Scientist: The target is shikimate kinase from Cytophagales. The site spans several helices and loops, mixing hydrophobic and charged side chains.

The target sequence is: MKIYLIGMPGSGKTTLGRQLAEELLLLFVDLDKEIERQEGKSISQIFAEQGEDYFRQVESRLLTEWASSTKGFVMATGGGAPCFYNGMDTILKTGFSIFLDVPVSELLARLDRKTDRPLLHAADAAERREKITTMSHVRQPIYATANVTIHNADLPALLKAIHLKN

The starting design, an 80-residue minibinder, is: MKKKFKLTKEQFAFFFALEIMSQNFKGDEKKAKAAAKALVKDIFKKGKKFKLTEKDFDELIKNKDAKESFKDFLAEVEKD

Folding the sequences together gives this model.
Amino acid sequence: MKIYLIGMPGSGKTTLGRQLAEELLLLFVDLDKEIERQEGKSISQIFAEQGEDYFRQVESRLLTEWASSTKGFVMATGGGAPCFYNGMDTILKTGFSIFLDVPVSELLARLDRKTDRPLLHAADAAERREKITTMSHVRQPIYATANVTIHNADLPALLKAIHLKN
Amino acid sequence: MKKKFKLTKEQFAFFFALEIMSQNFKGDEKKAKAAAKALVKDIFKKGKKFKLTEKDFDELIKNKDAKESFKDFLAEVEKD
């Protein structure tokens, strides 16, 4: 069984994904951590040294490798993974997708607590809100094609969605 | 800390839309640029203060400092 959590950065994919994987006795996969492990450097270093196009190619390759495997898992996808190289189509063809739809105000609150975001924290509050709102707006048509959309998800809501699928 | 080109909200929106549209219209830069421009105009049309002209978009695409600033910001947000 393959379960994909999709949504904006700060939507809770990693936290809820780990909890869900533990409950279902499935492997937990954090795609961003898999990229960093494969490349031997941080995502920021990949962008700086090799560029975004290279990052998106690695992201797509690893998504496809996991999707084509015989393993069951819960995957926390990167925010861009559904959007590039037909990533959403791969997700829809190979497993059950859940869009974690979180209001922009909550995304901002969660992102503000992360200390390794100097450019994000250097922007004023209005600028941060507008940029995150824009990203959410542009990506929403892709995210909304998920098998299920859950607003303000928690672990019980995820489990219910998976039960109803079956 | 190196000072970065400061993107306006419209400039940021254009780069972000263009990244996705370039993939969606792979091999057709004209369609990708047109789709990105249309999306940005739709996002900001409510305010009736949309400030970027066609020339501004063309100049922005060529601005390496603006593009670098956008990609640096995107990398931070993608650290989910």
């Amino acid at each position: 069984m393959k379960i994909y959590l999709i949504g904006m950065p700060g939507s809770g994919k990693t936290t809820l994904g780990r909890q869900l994987a533990e409950e279902l006795l499935l492997l937990f996969v954090d795609l961003d951590k898999e990229i960093e492990r494969q490349e031997g450097k941080s995502i920021s270093q990949i962008f700086a040294e090799q560029g975004e196009d290279y990052f998106r190619q690695v992201e797509s390759r690893l998504l496809t490798e996991w999707a084509s495997s015989t393993k069951g898992f819960v995957m926390a996808t990167g925010g861009g993974a559904p959007c590039f190289y037909n990533g959403m189509d791969t997700i829809l063809k190979t497993g059950f997708s859940i869009f974690l739809d979180v209001p922009v105000s909550e995304l901002l609150a969660r992102l503000d607590r992360k200390t390794d975001r100097p450019l994000l924290h250097a922007a004023d509050a209005a600028e941060r809100r507008e940029k995150i709102t824009t990203m959410s707006h542009v990506r929403q048509p892709i995210y909304a094609t998920a098998n299920v959309t859950i607003h303000n998800a928690d672990l019980p809501a995820l489990l219910k969605a998976i039960h109803l699928k079956n | 800390m190196k000072k970065k080109f400061k993107l306006t909200k419209e400039q940021f929106a254009f780069f972000f839309a263009l990244e996705i549209m370039s993939q969606n219209f792979k091999g057709d830069e004209k369609k990708a640029k047109a789709a990105a421009k249309a999306l940005v105009k739709d996002i900001f049309k409510k305010g009736k203060k949309f400030k970027l002209t066609e020339k501004d978009f063309d100049e922005l695409i060529k601005n390496k400092d603006a593009k670098e600033s956008f990609k640096d910001f995107l990398a931070e947000v993608e650290k989910d």

Colleague: The structures and the effects on binding all come from computation, not from experiment.

Scientist: What does Q23K, in the binder's first helix, do?

Colleague: Predicted affinity increases greatly, and this candidate becomes the current lead. Gln23 rests against the target's Phe84 and Tyr85. Lysine keeps those contacts, reaches target Arg56 and forms a salt bridge with target Asp53. It probably suits this spot because its long hydrocarbon stem can lie along aromatic rings while its charged tip meets an acid. Next door, binder Asn24 gains hydrogen bonds to the target backbone at Cys83 and Tyr85.

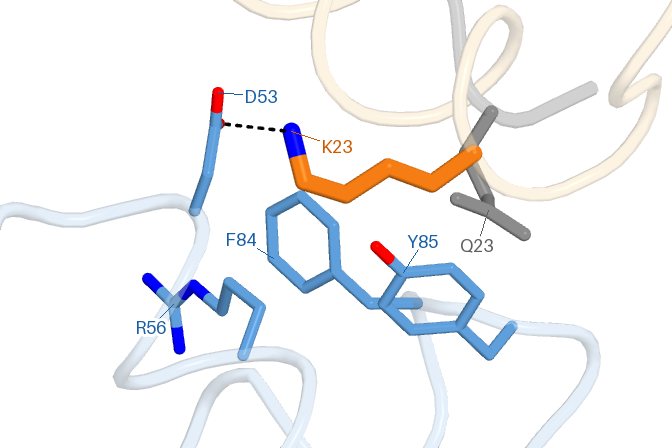
Q23K, with the old side chain in gray, the new one in orange, and target Asp53, Arg56, Phe84 and Tyr85 in blue. In every panel, a dashed line is a polar contact in that particular model; the description keeps to bonds found in a majority of the models.

Scientist: What about adding F12L and E19D together, in the same helix?

Colleague: Predicted binding is improved, so both join the current lead. Leu12 keeps phenylalanine's contacts with target Lys131 and Thr134 but not Met135. Asp19 still touches target Phe84 and no longer presses against Glu52, though it stays near that acid and Asp53. A shorter side chain may ease repulsion, and binder Lys4 gains a salt bridge to target Glu127, but neither mutation can be credited alone.

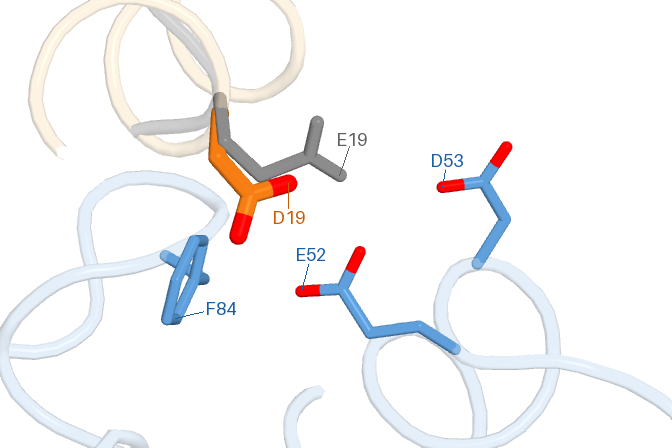
E19D beside target Glu52, Asp53 and Phe84.

Scientist: And K9M with K23R?

Colleague: Predicted affinity decreases, and the pair is dropped. Met9 touches target Glu130 as lysine does. Arg23, like Lys23 in the current lead, forms salt bridges with target Glu52 and Asp53. Such similar contacts don't explain the loss or show which mutation causes it.

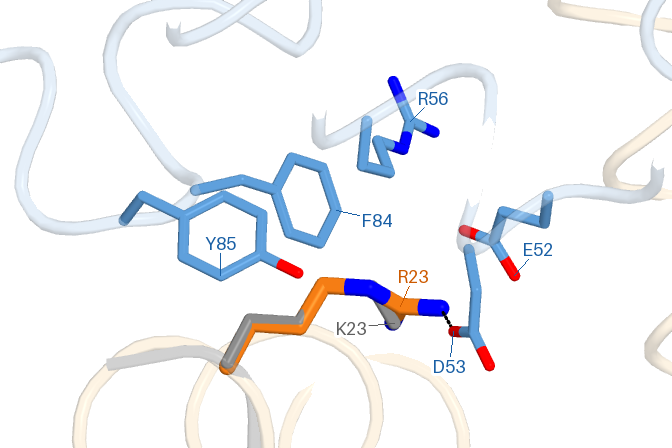
K23R among target Glu52, Asp53, Arg56, Phe84 and Tyr85.

Scientist: How does I20D, also in the first helix, fare?

Colleague: Predicted binding is sharply reduced. Ile20 nestles against target Cys83, Phe84 and Ile142, whereas the aspartate candidate cannot be placed reliably on the target. Burying a charge in that hydrophobic patch is probably costly.

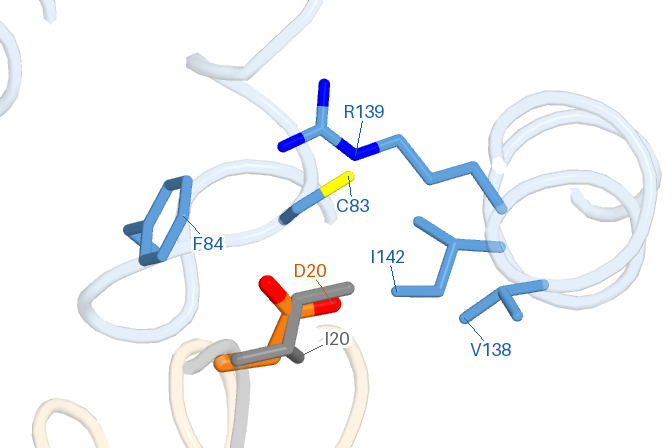
I20D with target Cys83, Phe84, Val138, Arg139 and Ile142.

Scientist: What happens with D19Y?

Colleague: There is a large decrease in predicted affinity. Asp19 lies against target Phe84, and with tyrosine the binding arrangement becomes uncertain. The ring may be too bulky here, although there are no dependable new contacts to confirm that.

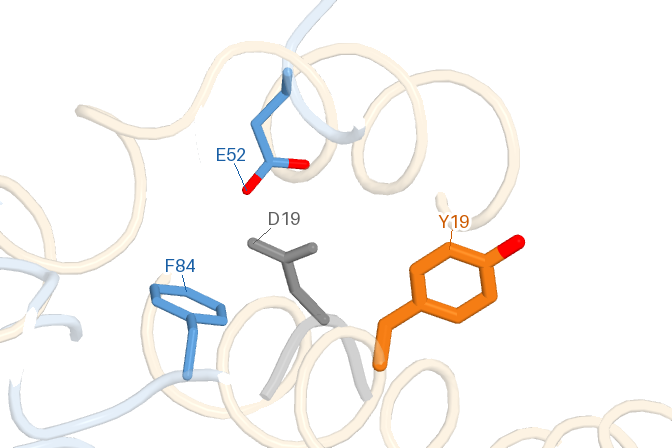
D19Y laid onto the earlier design's pose, near target Glu52 and Phe84.

Scientist: What does K23L do?

Colleague: It reduces predicted binding. Leucine still lies against target Arg56, Phe84 and Tyr85 but loses the salt bridges to Glu52 and Asp53. Packing alone apparently cannot replace the positive charge.

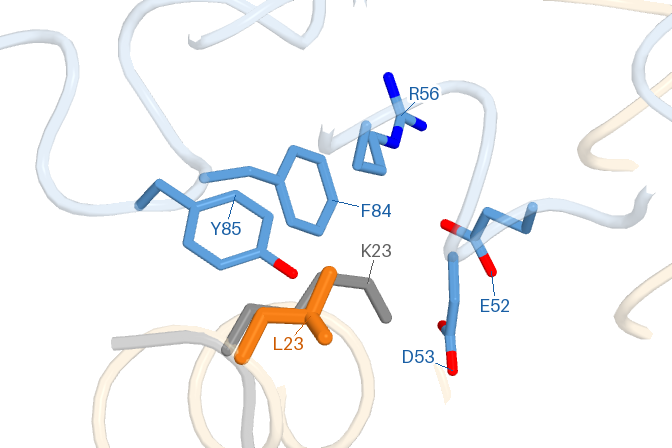
K23L facing target Glu52, Asp53, Arg56, Phe84 and Tyr85.

Scientist: And K79I, in the binder's fourth helix?

Colleague: Predicted binding is essentially unchanged, so the current lead stays. Lys79 only grazes target Ser44, and isoleucine makes no lasting contact, which suggests this position contributes little.

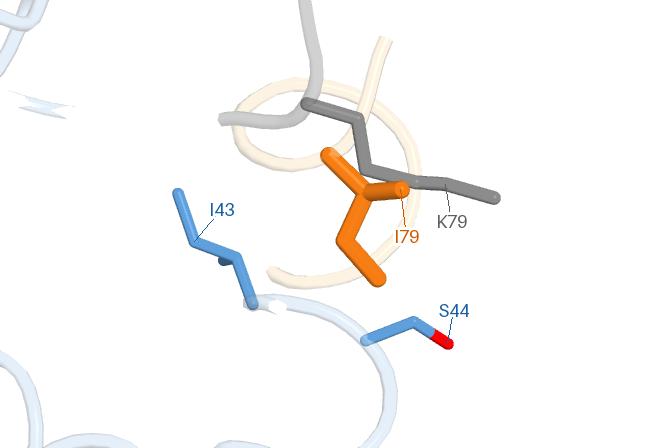
K79I near target Ile43 and Ser44.

Scientist: Suppose D19M comes with K23Q.

Colleague: Predicted affinity decreases steeply. The pair replaces the aspartate next to target Phe84 and the lysine that bridges to target Glu52 and Asp53. No trustworthy arrangement emerges for this candidate, so contacts cannot divide the blame.

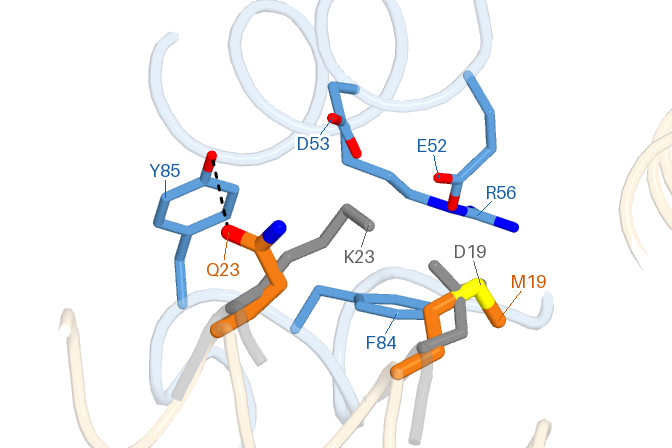
K23Q and D19M with target Glu52, Asp53, Arg56, Phe84 and Tyr85.

Scientist: And K23Q alone?

Colleague: Predicted binding is greatly reduced. Glutamine retains the contacts with target Arg56, Phe84 and Tyr85 but forfeits the salt bridges, again pointing to the charge. Leucine loses those bridges at less cost, perhaps because it is more hydrophobic and suits the aromatic rings better.

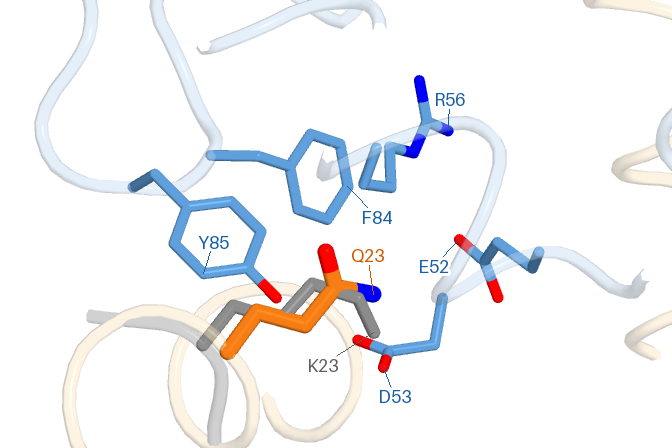
K23Q beside target Glu52, Asp53, Arg56, Phe84 and Tyr85.

Scientist: What about F16N, in the first helix?

Colleague: Predicted affinity holds about level, and the mutation is not kept. Phe16 touches target Thr134, Met135 and Val138, and asparagine keeps the latter two. The aromatic ring seems dispensable.

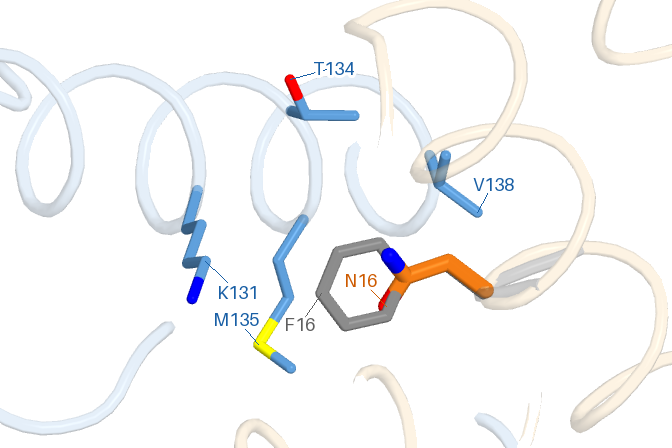
F16N with target Lys131, Thr134, Met135 and Val138.

Scientist: And F16L?

Colleague: Predicted affinity increases, making this candidate the current lead. Leucine touches the same target residues as phenylalanine, while binder Lys4 loses its salt bridge to target Glu127, so the contacts don't explain the gain. Leucine may fit more comfortably than the ring while offering hydrophobic surface that asparagine lacks. It also favors helices.

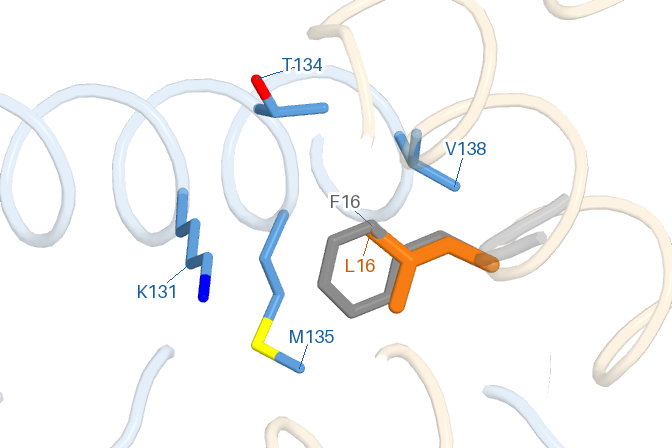
F16L against target Lys131, Thr134, Met135 and Val138.

Scientist: What does E78D do in the fourth helix?

Colleague: It leaves predicted binding about the same, and Glu78 stays. Both acids form salt bridges with target Arg56 and Arg139, though the shorter aspartate loses contact with target Phe47. Keeping the charge pairing may be why the swap is tolerated.

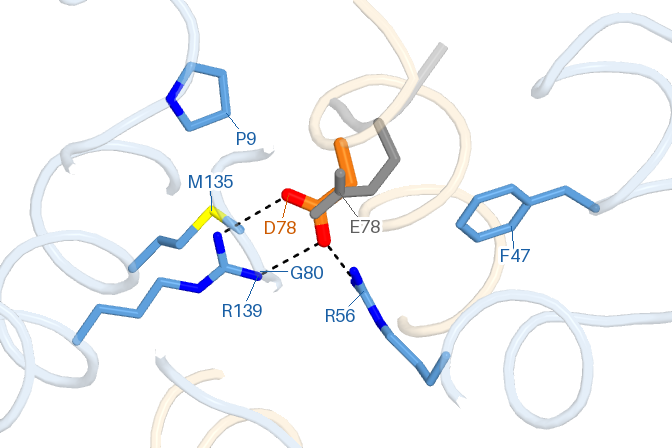
E78D with nearby target residues including Phe47, Arg56 and Arg139.

Scientist: How does K23L fare now that Leu16 is present?

Colleague: Predicted affinity decreases here too. Leucine preserves the packing against target Arg56, Phe84 and Tyr85 but cannot pair with Glu52 and Asp53, so the preference for lysine survives the change at binder position 16.

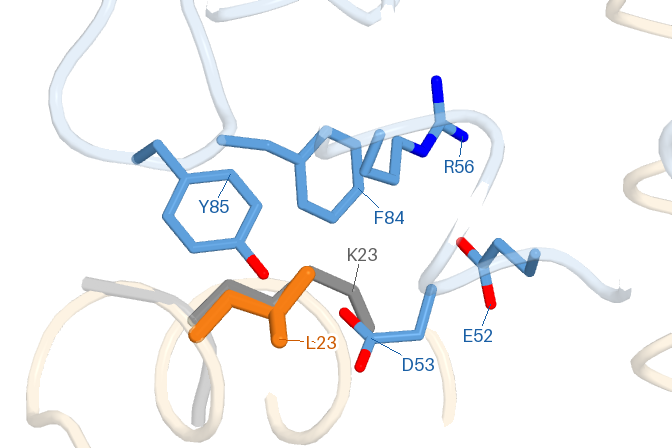
K23L among target Glu52, Asp53, Arg56, Phe84 and Tyr85.

Scientist: And S69E, in the fourth helix?

Colleague: Predicted binding is effectively unchanged, and serine stays. Ser69 has no stable contact with the target. Glutamate gains a salt bridge to target Lys131 but also sits near target Glu127, so attraction and repulsion may cancel.

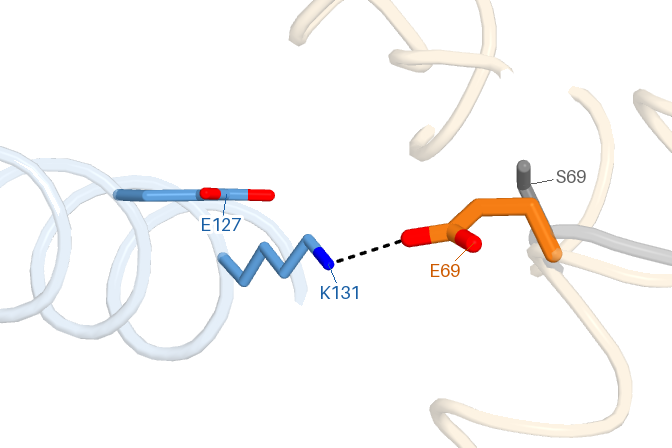
S69E near target Glu127 and Lys131.

Scientist: What about D19S together with K23E?

Colleague: Predicted affinity decreases by a wide margin. Ser19 still touches target Phe84, and Glu23 touches Phe84 and Tyr85, but the salt bridges to target Glu52 and Asp53 vanish. Binder Asn24 also loses hydrogen bonds to the target backbone at Cys83 and Asn86. Charge reversal is a plausible cause, given the other candidates at position 23, though its effect is not isolated.

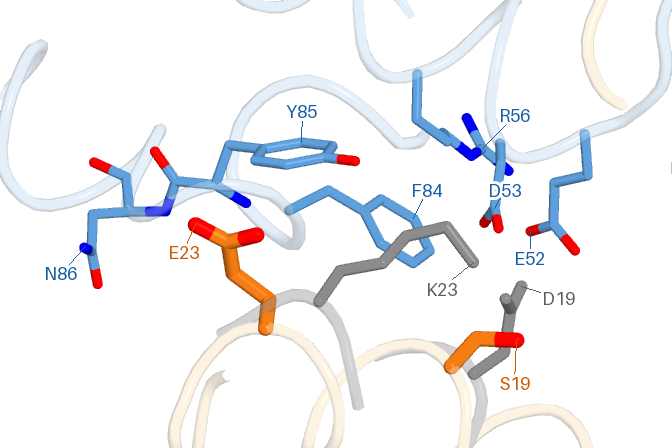
K23E and D19S with target Glu52, Asp53, Arg56, Phe84, Tyr85 and Asn86.

Scientist: And K64P with K79S, both in the fourth helix?

Colleague: There is no appreciable change in predicted affinity, so neither is kept. Position 64 makes no persistent target contact as lysine or proline, and Ser79 touches target Ser44 just as lysine does.

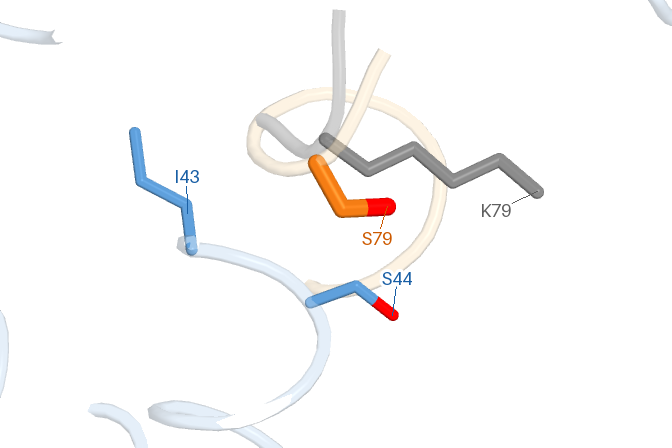
K79S beside target Ile43 and Ser44.

Scientist: Which design is best overall?

Colleague: The one carrying F12L, F16L, E19D and Q23K. Its predicted binding is greatly improved over the start, and its interface is modelled with confidence.

Its sequence is: MKKKFKLTKEQLAFFLALDIMSKNFKGDEKKAKAAAKALVKDIFKKGKKFKLTEKDFDELIKNKDAKESFKDFLAEVEKD

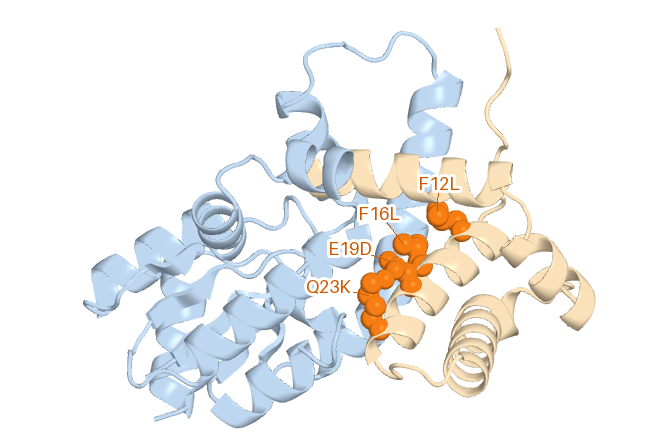
The whole final complex, with the target in pale blue, the binder in pale orange, and the side chains changed by F12L, F16L, E19D and Q23K as orange spheres.

Scientist: So what does this target want from a binder?

Colleague: The predictions most clearly favor lysine at binder position 23, pairing with target Glu52 and Asp53 while lying along Phe84 and Tyr85. They also favor hydrophobic Ile20 against target Cys83, Phe84 and Ile142, and Leu16 against target Thr134, Met135 and Val138. Binder Leu12 and Asp19 are supported only as a pair, and Asn24 supplies hydrogen bonds to a target loop's backbone.

In the binder's fourth helix, Phe73 and Val77 cover target Met135, though neither is varied, and either acid at position 78 pairs with target Arg56 and Arg139. The mutations at binder positions 64, 69 and 79 make little difference. The predictions argue against a neutral or acidic residue at 23, aspartate at 20 and bulky tyrosine at 19.